# A helical minibinder against a DUF2505 family protein

The starting design is a 68-residue minibinder with three helices, set against a DUF2505 family protein from Myxococcia. All structures and outcomes here come from computation, and none has been measured in an experiment.

Target sequence: MQFEIVHTLPADPDTVMRVMQERAYYEYLQQHHPDVDRIEMLSLEDRGATVQRRVHYQPKPIIKSVGPKKVPPEAMAWVEESTLDKAARRLTFRNVPVKDWVQERMSNSGTIELRDAGGGQTRRVVSGELKIRFPLLGAIAERVVYGKAKEILDGEARLFAEYLKTRG

Starting binder sequence: NELSAIKKALYEFEKRTKDPEIKKYAKALYDAISRLDESDEDDEEDEEEKKRLIKLALVLLLYFPEEE

Predicted structure:
Amino acid sequence: MQFEIVHTLPADPDTVMRVMQERAYYEYLQQHHPDVDRIEMLSLEDRGATVQRRVHYQPKPIIKSVGPKKVPPEAMAWVEESTLDKAARRLTFRNVPVKDWVQERMSNSGTIELRDAGGGQTRRVVSGELKIRFPLLGAIAERVVYGKAKEILDGEARLFAEYLKTRG
Amino acid sequence: NELSAIKKALYEFEKRTKDPEIKKYAKALYDAISRLDESDEDDEEDEEEKKRLIKLALVLLLYFPEEE
Repeated sequence: MQFEIVHTLPADPDTVMRVMQERAYYEYLQQHHPDVDRIEMLSLEDRGATVQRRVHYQPKPIIKSVGPKKVPPEAMAWVEESTLDKAARRLTFRNVPVKDWVQERMSNSGTIELRDAGGGQTRRVVSGELKIRFPLLGAIAERVVYGKAKEILDGEARLFAEYLKTRG
Repeated sequence: NELSAIKKALYEFEKRTKDPEIKKYAKALYDAISRLDESDEDDEEDEEEKKRLIKLALVLLLYFPEEE
């Protein structure tokens, strides 16, 4: 499925870009986001014009068990691999599931654009594609997974505003 | 139809899984979905139960590998 998610953030685009490069921001998200158990910046490589990042996300499971088996928490985890273009204020990303059998079924990639919204604000536009390669069920699964992903991203946007109050 | 697609996937999954408790659970999901599919009523309780059963089936099928 194709998707687009838009938020207005209470900072100018350059400030938003700087926050996206701060380990302290991801530590803040981990401590405060009600829908994730772990958020960790694994790496950040500043190449001048571009910045490459890897961020590990461990969401709370949708369902903790299916019948007699517990869902392994890491089955739902992913690493966001991204390249930020500073001049364009645009980030391209790919979300890579931690488990191979999930990665074989699911792909998610897209862009994040940071547009000046005036008044010291940013309009953040997240767009891309979620594809689930499962016989007969792909479209249904895409809608369910997207719903959880949007919930997590909406929570991140709220926490961004709160983080700025503490950043000083 | 979405319920027919899920039932078919559960049937194929049940045939391939070796764990007898997971087989039993997959059969139970299949039967529960079959009851809603045969009902054909669009009341609010059936729609919420349909959504719940769809989530359970998707978690089973996506996050547990078919081979063990």

Binder helix 1 lies against the target's L136, L137 and I140, with binder E2 forming a salt bridge to target R143. Helix 2 leans on the target loop from V66 to K69. Helix 3 presents a hydrophobic stretch, L58 through Y63, to both regions and to the target's A75, M76, V102 and F134. Each design is compared with the parent sequence, meaning the best one so far, and substitutions always refer to the binder.

## The flanking helices and their neighbors

K8E leaves predicted affinity about where it was. Lysine and glutamate both rest against target L136, which suggests that this contact uses the aliphatic part of the side chain and is indifferent to the charge at its tip. The parent keeps K8.

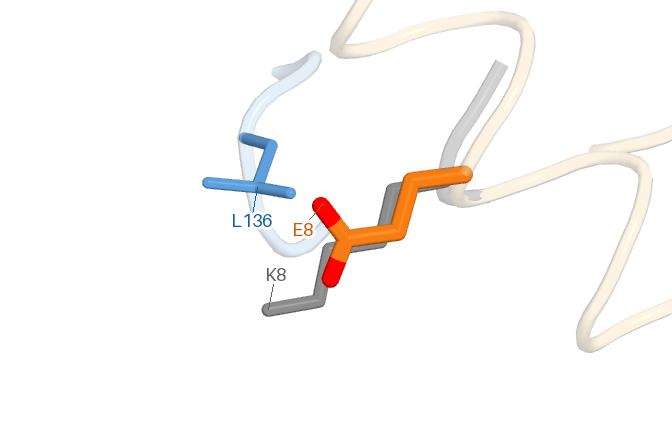
K8E beside target L136, with the old side chain in gray, the new one in orange and target residues in blue. Dashes in these pictures mark polar contacts in a single prediction; the description keeps to bonds found in a majority of the models.

With I54S, the design scores level with the parent. The isoleucine on helix 3 only grazes target I140, and serine makes no lasting contact, so there is apparently little to lose. I54 stays.

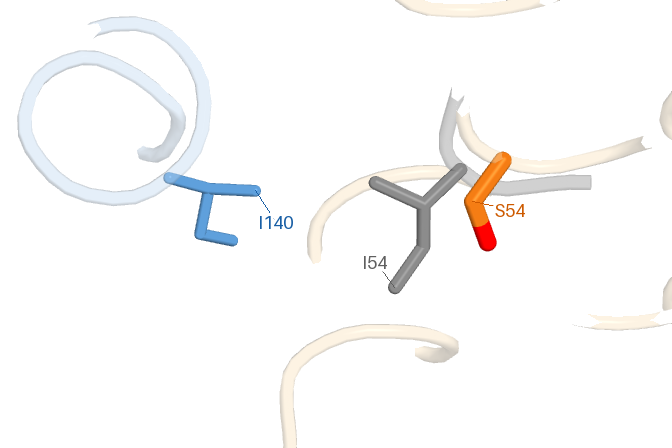
I54S and target I140.

Together, L56I and L60W make no appreciable difference to the modelled interaction. Isoleucine keeps the contact with target I63 and adds V66, while tryptophan gives up leucine's hold on V66 and merely brushes target K69 and V71. Gains and losses may cancel, and neither substitution is kept.

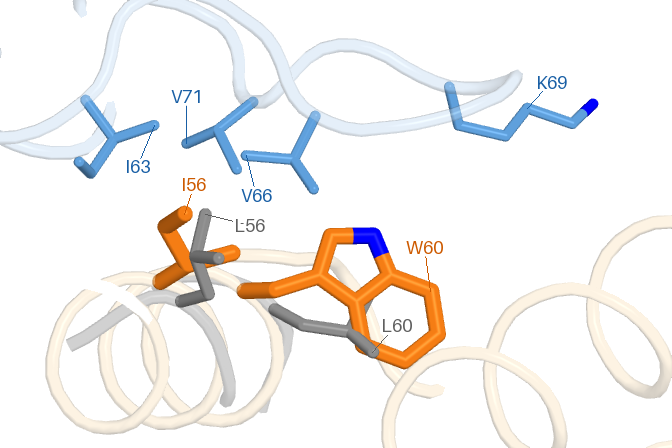
L56I and L60W with target I63, V66, K69 and V71.

The calculation is indifferent to A5S. Alanine sits against target L136, whereas the more polar serine only skims L136, L137 and I140. Binder L61 gains target L137, but the backbone hydrogen bonds from binder L61 and L62 to target R105 disappear. The parent is unchanged.

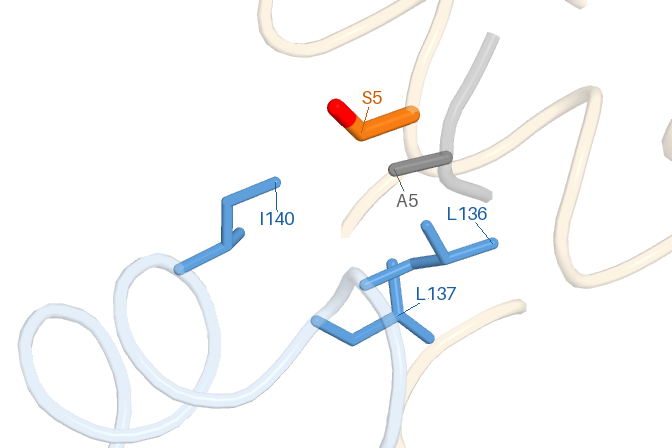
A5S among target L136, L137 and I140.

E68R also has little effect on predicted binding. Neither side chain at the binder's C terminus holds a steady contact with the target, which probably explains why reversing the charge is tolerated. It is not adopted.

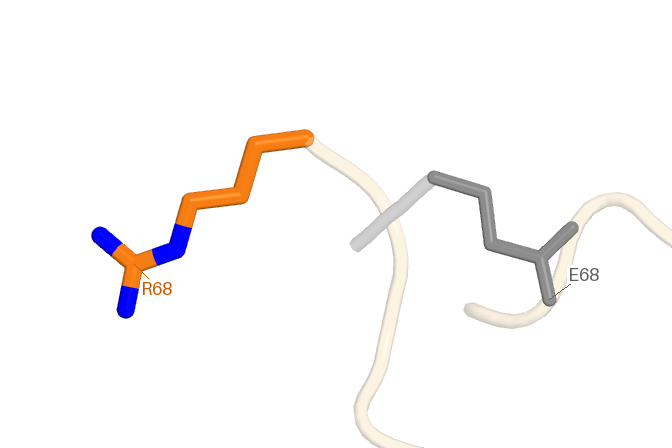
E68R, with the old binder laid onto the new pose and no target residue close enough to draw.

Predicted affinity holds steady with I22A. Alanine loses the isoleucine's contacts with target P68 and K69, but binder Y25 picks up P68 and binder F64 reaches target K70, perhaps in compensation. The parent retains I22.

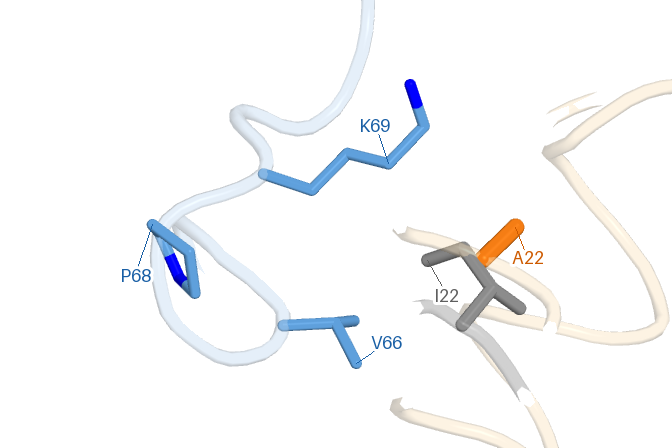
I22A next to target V66, P68 and K69.

A5T with E21G makes the modelled interaction stronger. Threonine keeps target L136 and adds I140, plausibly through its methyl group, while glycine all but lets go of target P68. On helix 3, K55 gains target V144, and L61 and L62 gain target L137, although the salt bridge from binder D19 to target K69 is lost. The credit cannot be assigned to either substitution, and both enter the parent sequence.

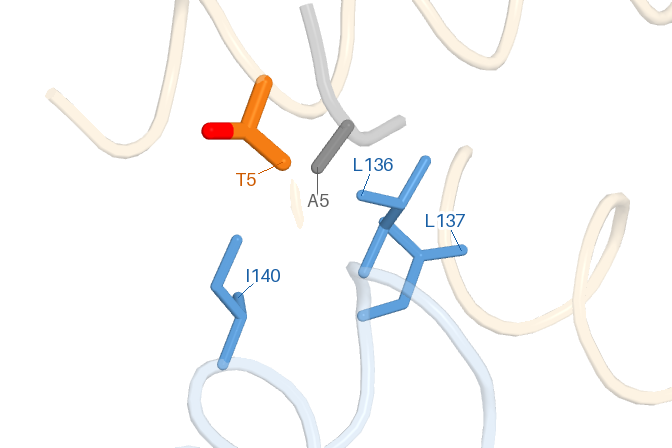
A5T with target L136, L137 and I140.

## Helix 3 and the surfaces on either side

L62Y is predicted to impair binding. Leucine lies against target F134 and L137; tyrosine keeps F134 but trades L137 for W101 and R105, and neighboring binder Y63 loses target P72. The new hydroxyl finds no hydrogen-bond partner on the target, so it may be costly to bury in this largely hydrophobic pocket. L62 stays.

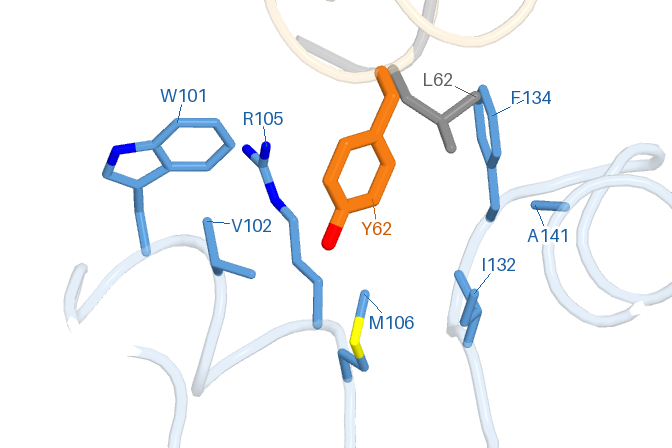
L62Y in the pocket that includes target W101, R105 and F134.

The pair E2T and V59L scores below the parent. Threonine still touches target I140 but replaces the salt bridge to R143 with a hydrogen bond. Leucine keeps target I63 and V66 and exchanges V71 for M76. Either the lost charge pair or the longer side chain could be responsible, and both substitutions are dropped.

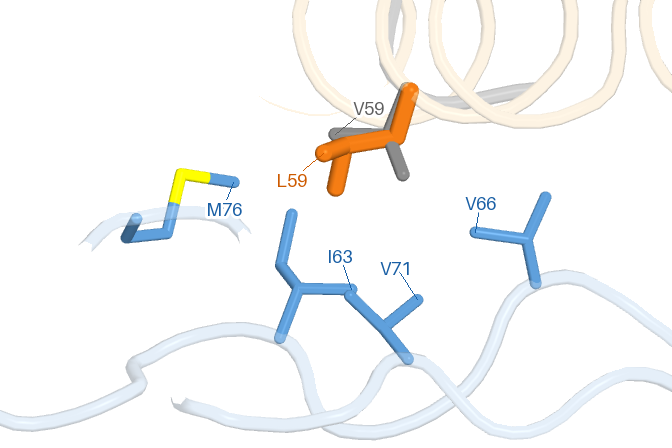
V59L with target I63, V66, V71 and M76.

Predicted affinity falls sharply with Y25F and I54Y. In the parent, Y25 lies along target V66 and G67, and I54 only just reaches I140 and V144. The new design cannot be placed reliably on the target, so contacts cannot tell us whether the missing hydroxyl or the added bulk is at fault. Neither is kept.

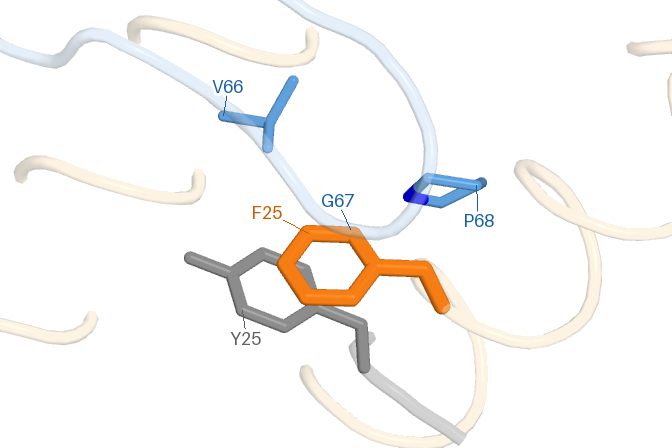
Y25F and target V66, G67 and P68.

L62W scores about the same as the parent. Like tyrosine, tryptophan leaves target L137 for W101 and R105 while keeping F134, and it also reaches I132. The pocket evidently has room for a large ring, so size alone is unlikely to explain the tyrosine result. Leucine remains in the parent.

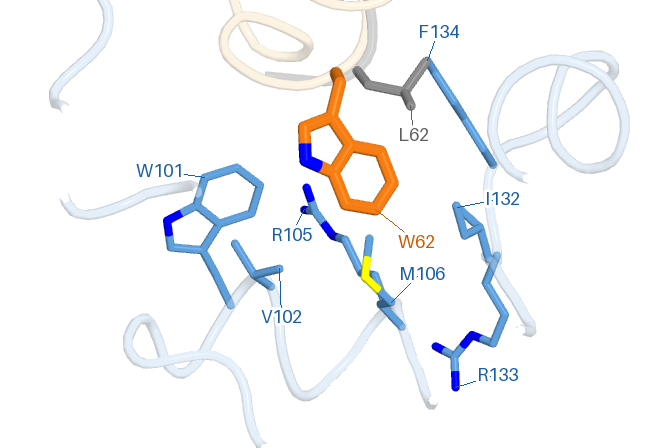
L62W with target W101, R105, I132 and F134.

K51E is favored by the calculation. The lysine has no steady partner on the target, whereas glutamate forms a salt bridge with R143, which binder E2 already engages. With no other substitution involved, the likely explanation is that a positive charge near the arginine has become a complementary one. E51 is carried forward.

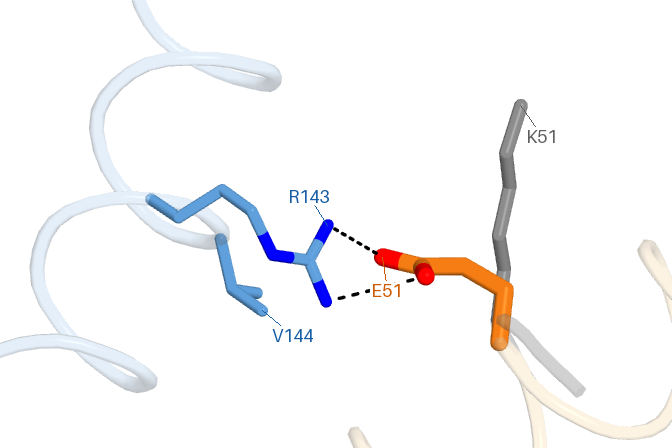
K51E beside target R143 and V144.

Combining E2Y and L61Y is strongly disfavored by the calculation. The parent's E2 pairs with target R143, and its L61 rests on target L137. No trustworthy pose emerges with the two tyrosines, so a lost salt bridge and crowding near L137 are only possible causes. The design is discarded.

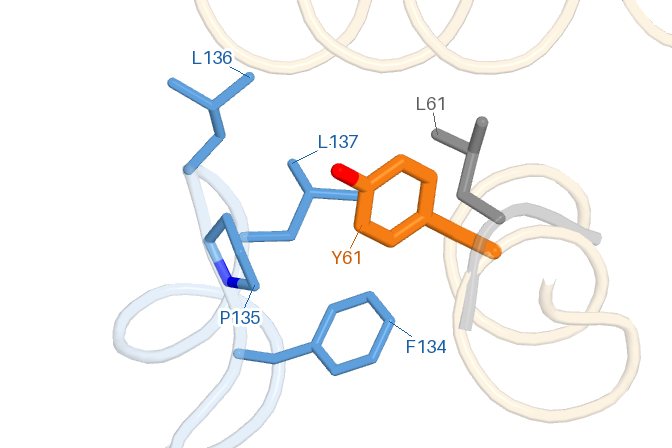
L61Y and the target segment F134 to L137.

## Helix 3 and the loop that follows it

The modelled interaction gets weaker with F64L and E67D. Leucine keeps target K69 and touches V71, but loses the ring's contact with V66. Binder E67 forms a salt bridge with target K69 in the parent, and the shorter aspartate hardly reaches it. Both changes may loosen the hold on this target loop, and neither is retained.

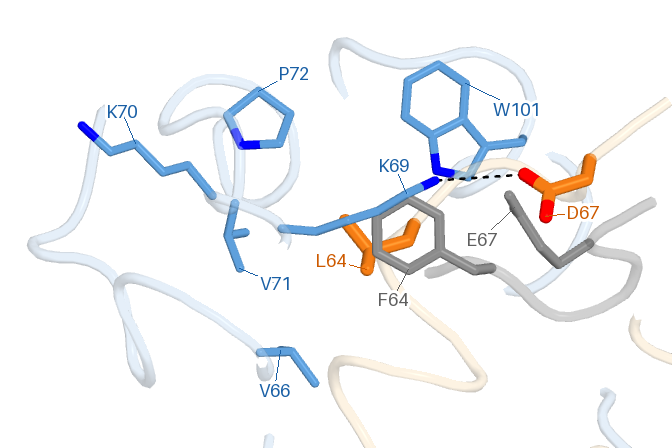
F64L and E67D near target V66, K69 and V71, with the old binder laid onto the new pose.

V59I neither raises nor lowers predicted affinity appreciably. Isoleucine meets the same target residues as valine: I63, V66 and V71. Both side chains are beta-branched, a shape that may preserve this fit where leucine shifts toward target M76. The parent keeps valine.

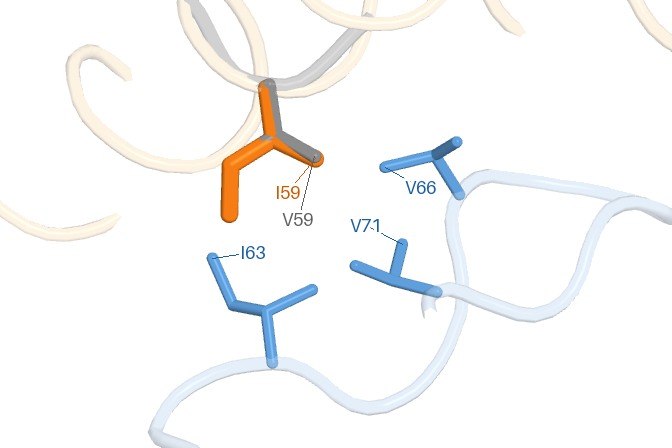
V59I against target I63, V66 and V71.

Predicted affinity falls with L62Q and Y63F. Glutamine keeps target F134, swaps L137 for W101 and makes a backbone hydrogen bond to R105, but brings a polar amide into hydrophobic surroundings. Phenylalanine keeps target P72 and W101 and exchanges A75 for V71. The salt bridge from binder E67 to target K69 also goes. The two effects cannot be separated, and the parent stands.

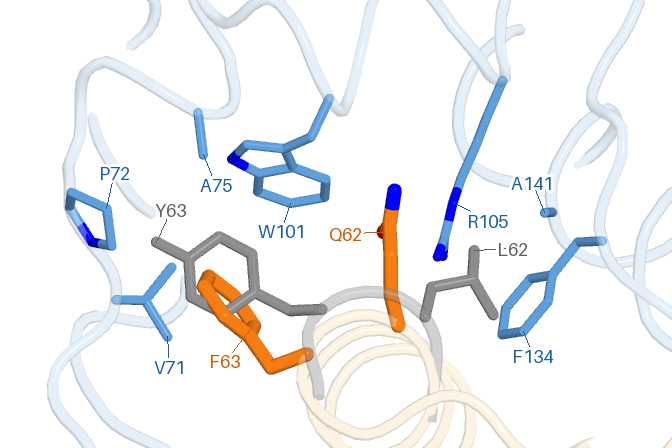
L62Q and Y63F with target V71, P72, A75, W101, R105 and F134.

I22Q with V59L is predicted to impair binding. Glutamine retains target P68 but not K69, and leucine again moves from target V71 to M76. Binder F64 loses target V66, and binder E67 loses its salt bridge. V59L has now appeared in two disfavored designs, which makes it suspect, though it is never tested alone. Both substitutions are set aside.

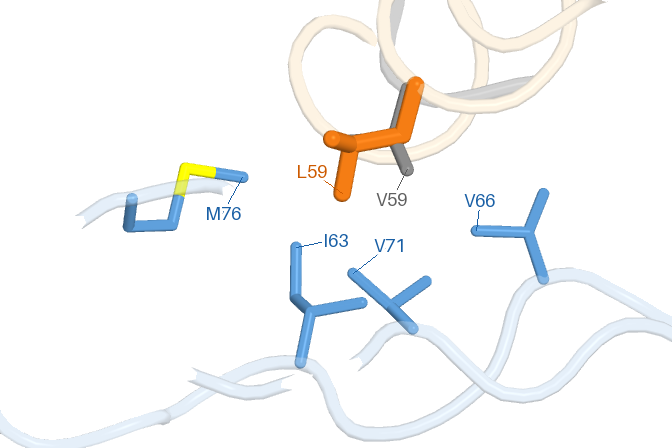
V59L among target I63, V66, V71 and M76.

L61E scores far below the parent. Leucine contacts only target L137, while glutamate touches F134 through L137 and hydrogen-bonds to the backbone of L136 and L137. Those extra contacts probably do not repay the cost of removing water from a carboxylate among hydrophobic side chains. Binder T5 also loses target L136. L61 stays.

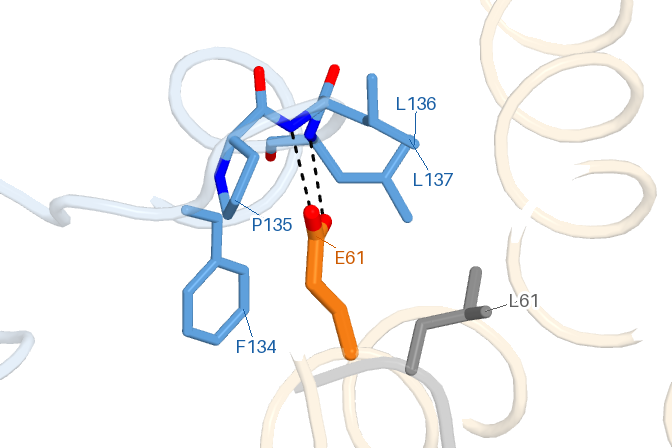
L61E against target F134, P135, L136 and L137.

With I6V and L62F, predicted affinity rises. Valine only grazes target L137 and I140, where isoleucine rested on I140. Phenylalanine leaves L137 and contacts target W101, V102, R105 and F134, while binder L58 and L61 both gain F134. A ring without tyrosine's hydroxyl plausibly suits this pocket, though a contribution from I6V cannot be excluded. Both are carried forward.

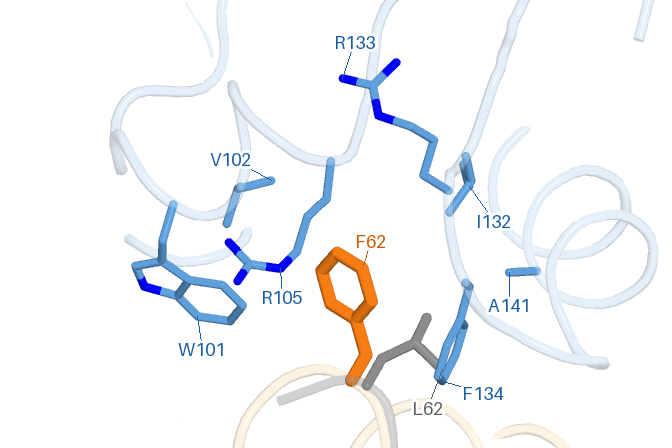
L62F with target W101, V102, R105 and F134.

## The interface as a whole

That design is the best of the run. It carries A5T, I6V, E21G, K51E and L62F, has a confidently modelled interface, and scores far above the starting design.

Final binder sequence: NELSTVKKALYEFEKRTKDPGIKKYAKALYDAISRLDESDEDDEEDEEEKERLIKLALVLLFYFPEEE

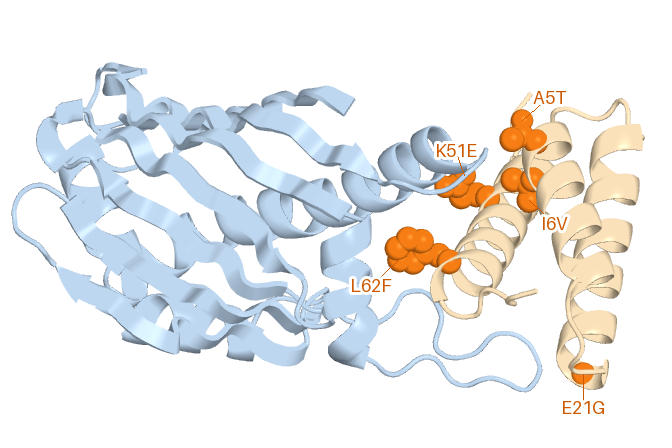
The final complex, with the target in pale blue, the binder in pale orange and the side chains that differ from the start as orange spheres.

The predictions favor a hydrophobic core on binder helix 3. L58 and L61 cover target F134 and L137, with L58 extending to I140, A141 and V144, and a negative charge at binder position 61 is strongly disfavored. At position 62, phenylalanine features in the best design, leucine and tryptophan are tolerated, and tyrosine and glutamine appear only in lower-scoring designs.

On the side facing target I63 to V71, the calculation prefers valine or isoleucine at binder position 59, with leucine best avoided. The binder's aromatic Y25, Y63 and F64 are worth keeping, as is E67, although each is only altered alongside another substitution.

At the rim, the predictions favor acidic partners for target R143, most clearly binder E51 and probably E2, and they are compatible with a small threonine at position 5 against target L136 and I140. Binder positions 8, 22, 54 and 68 tolerate the single substitutions tried. Above all, the modelled target favors nonpolar side chains that fit its hydrophobic surface, with charges kept at the edge where they have a partner.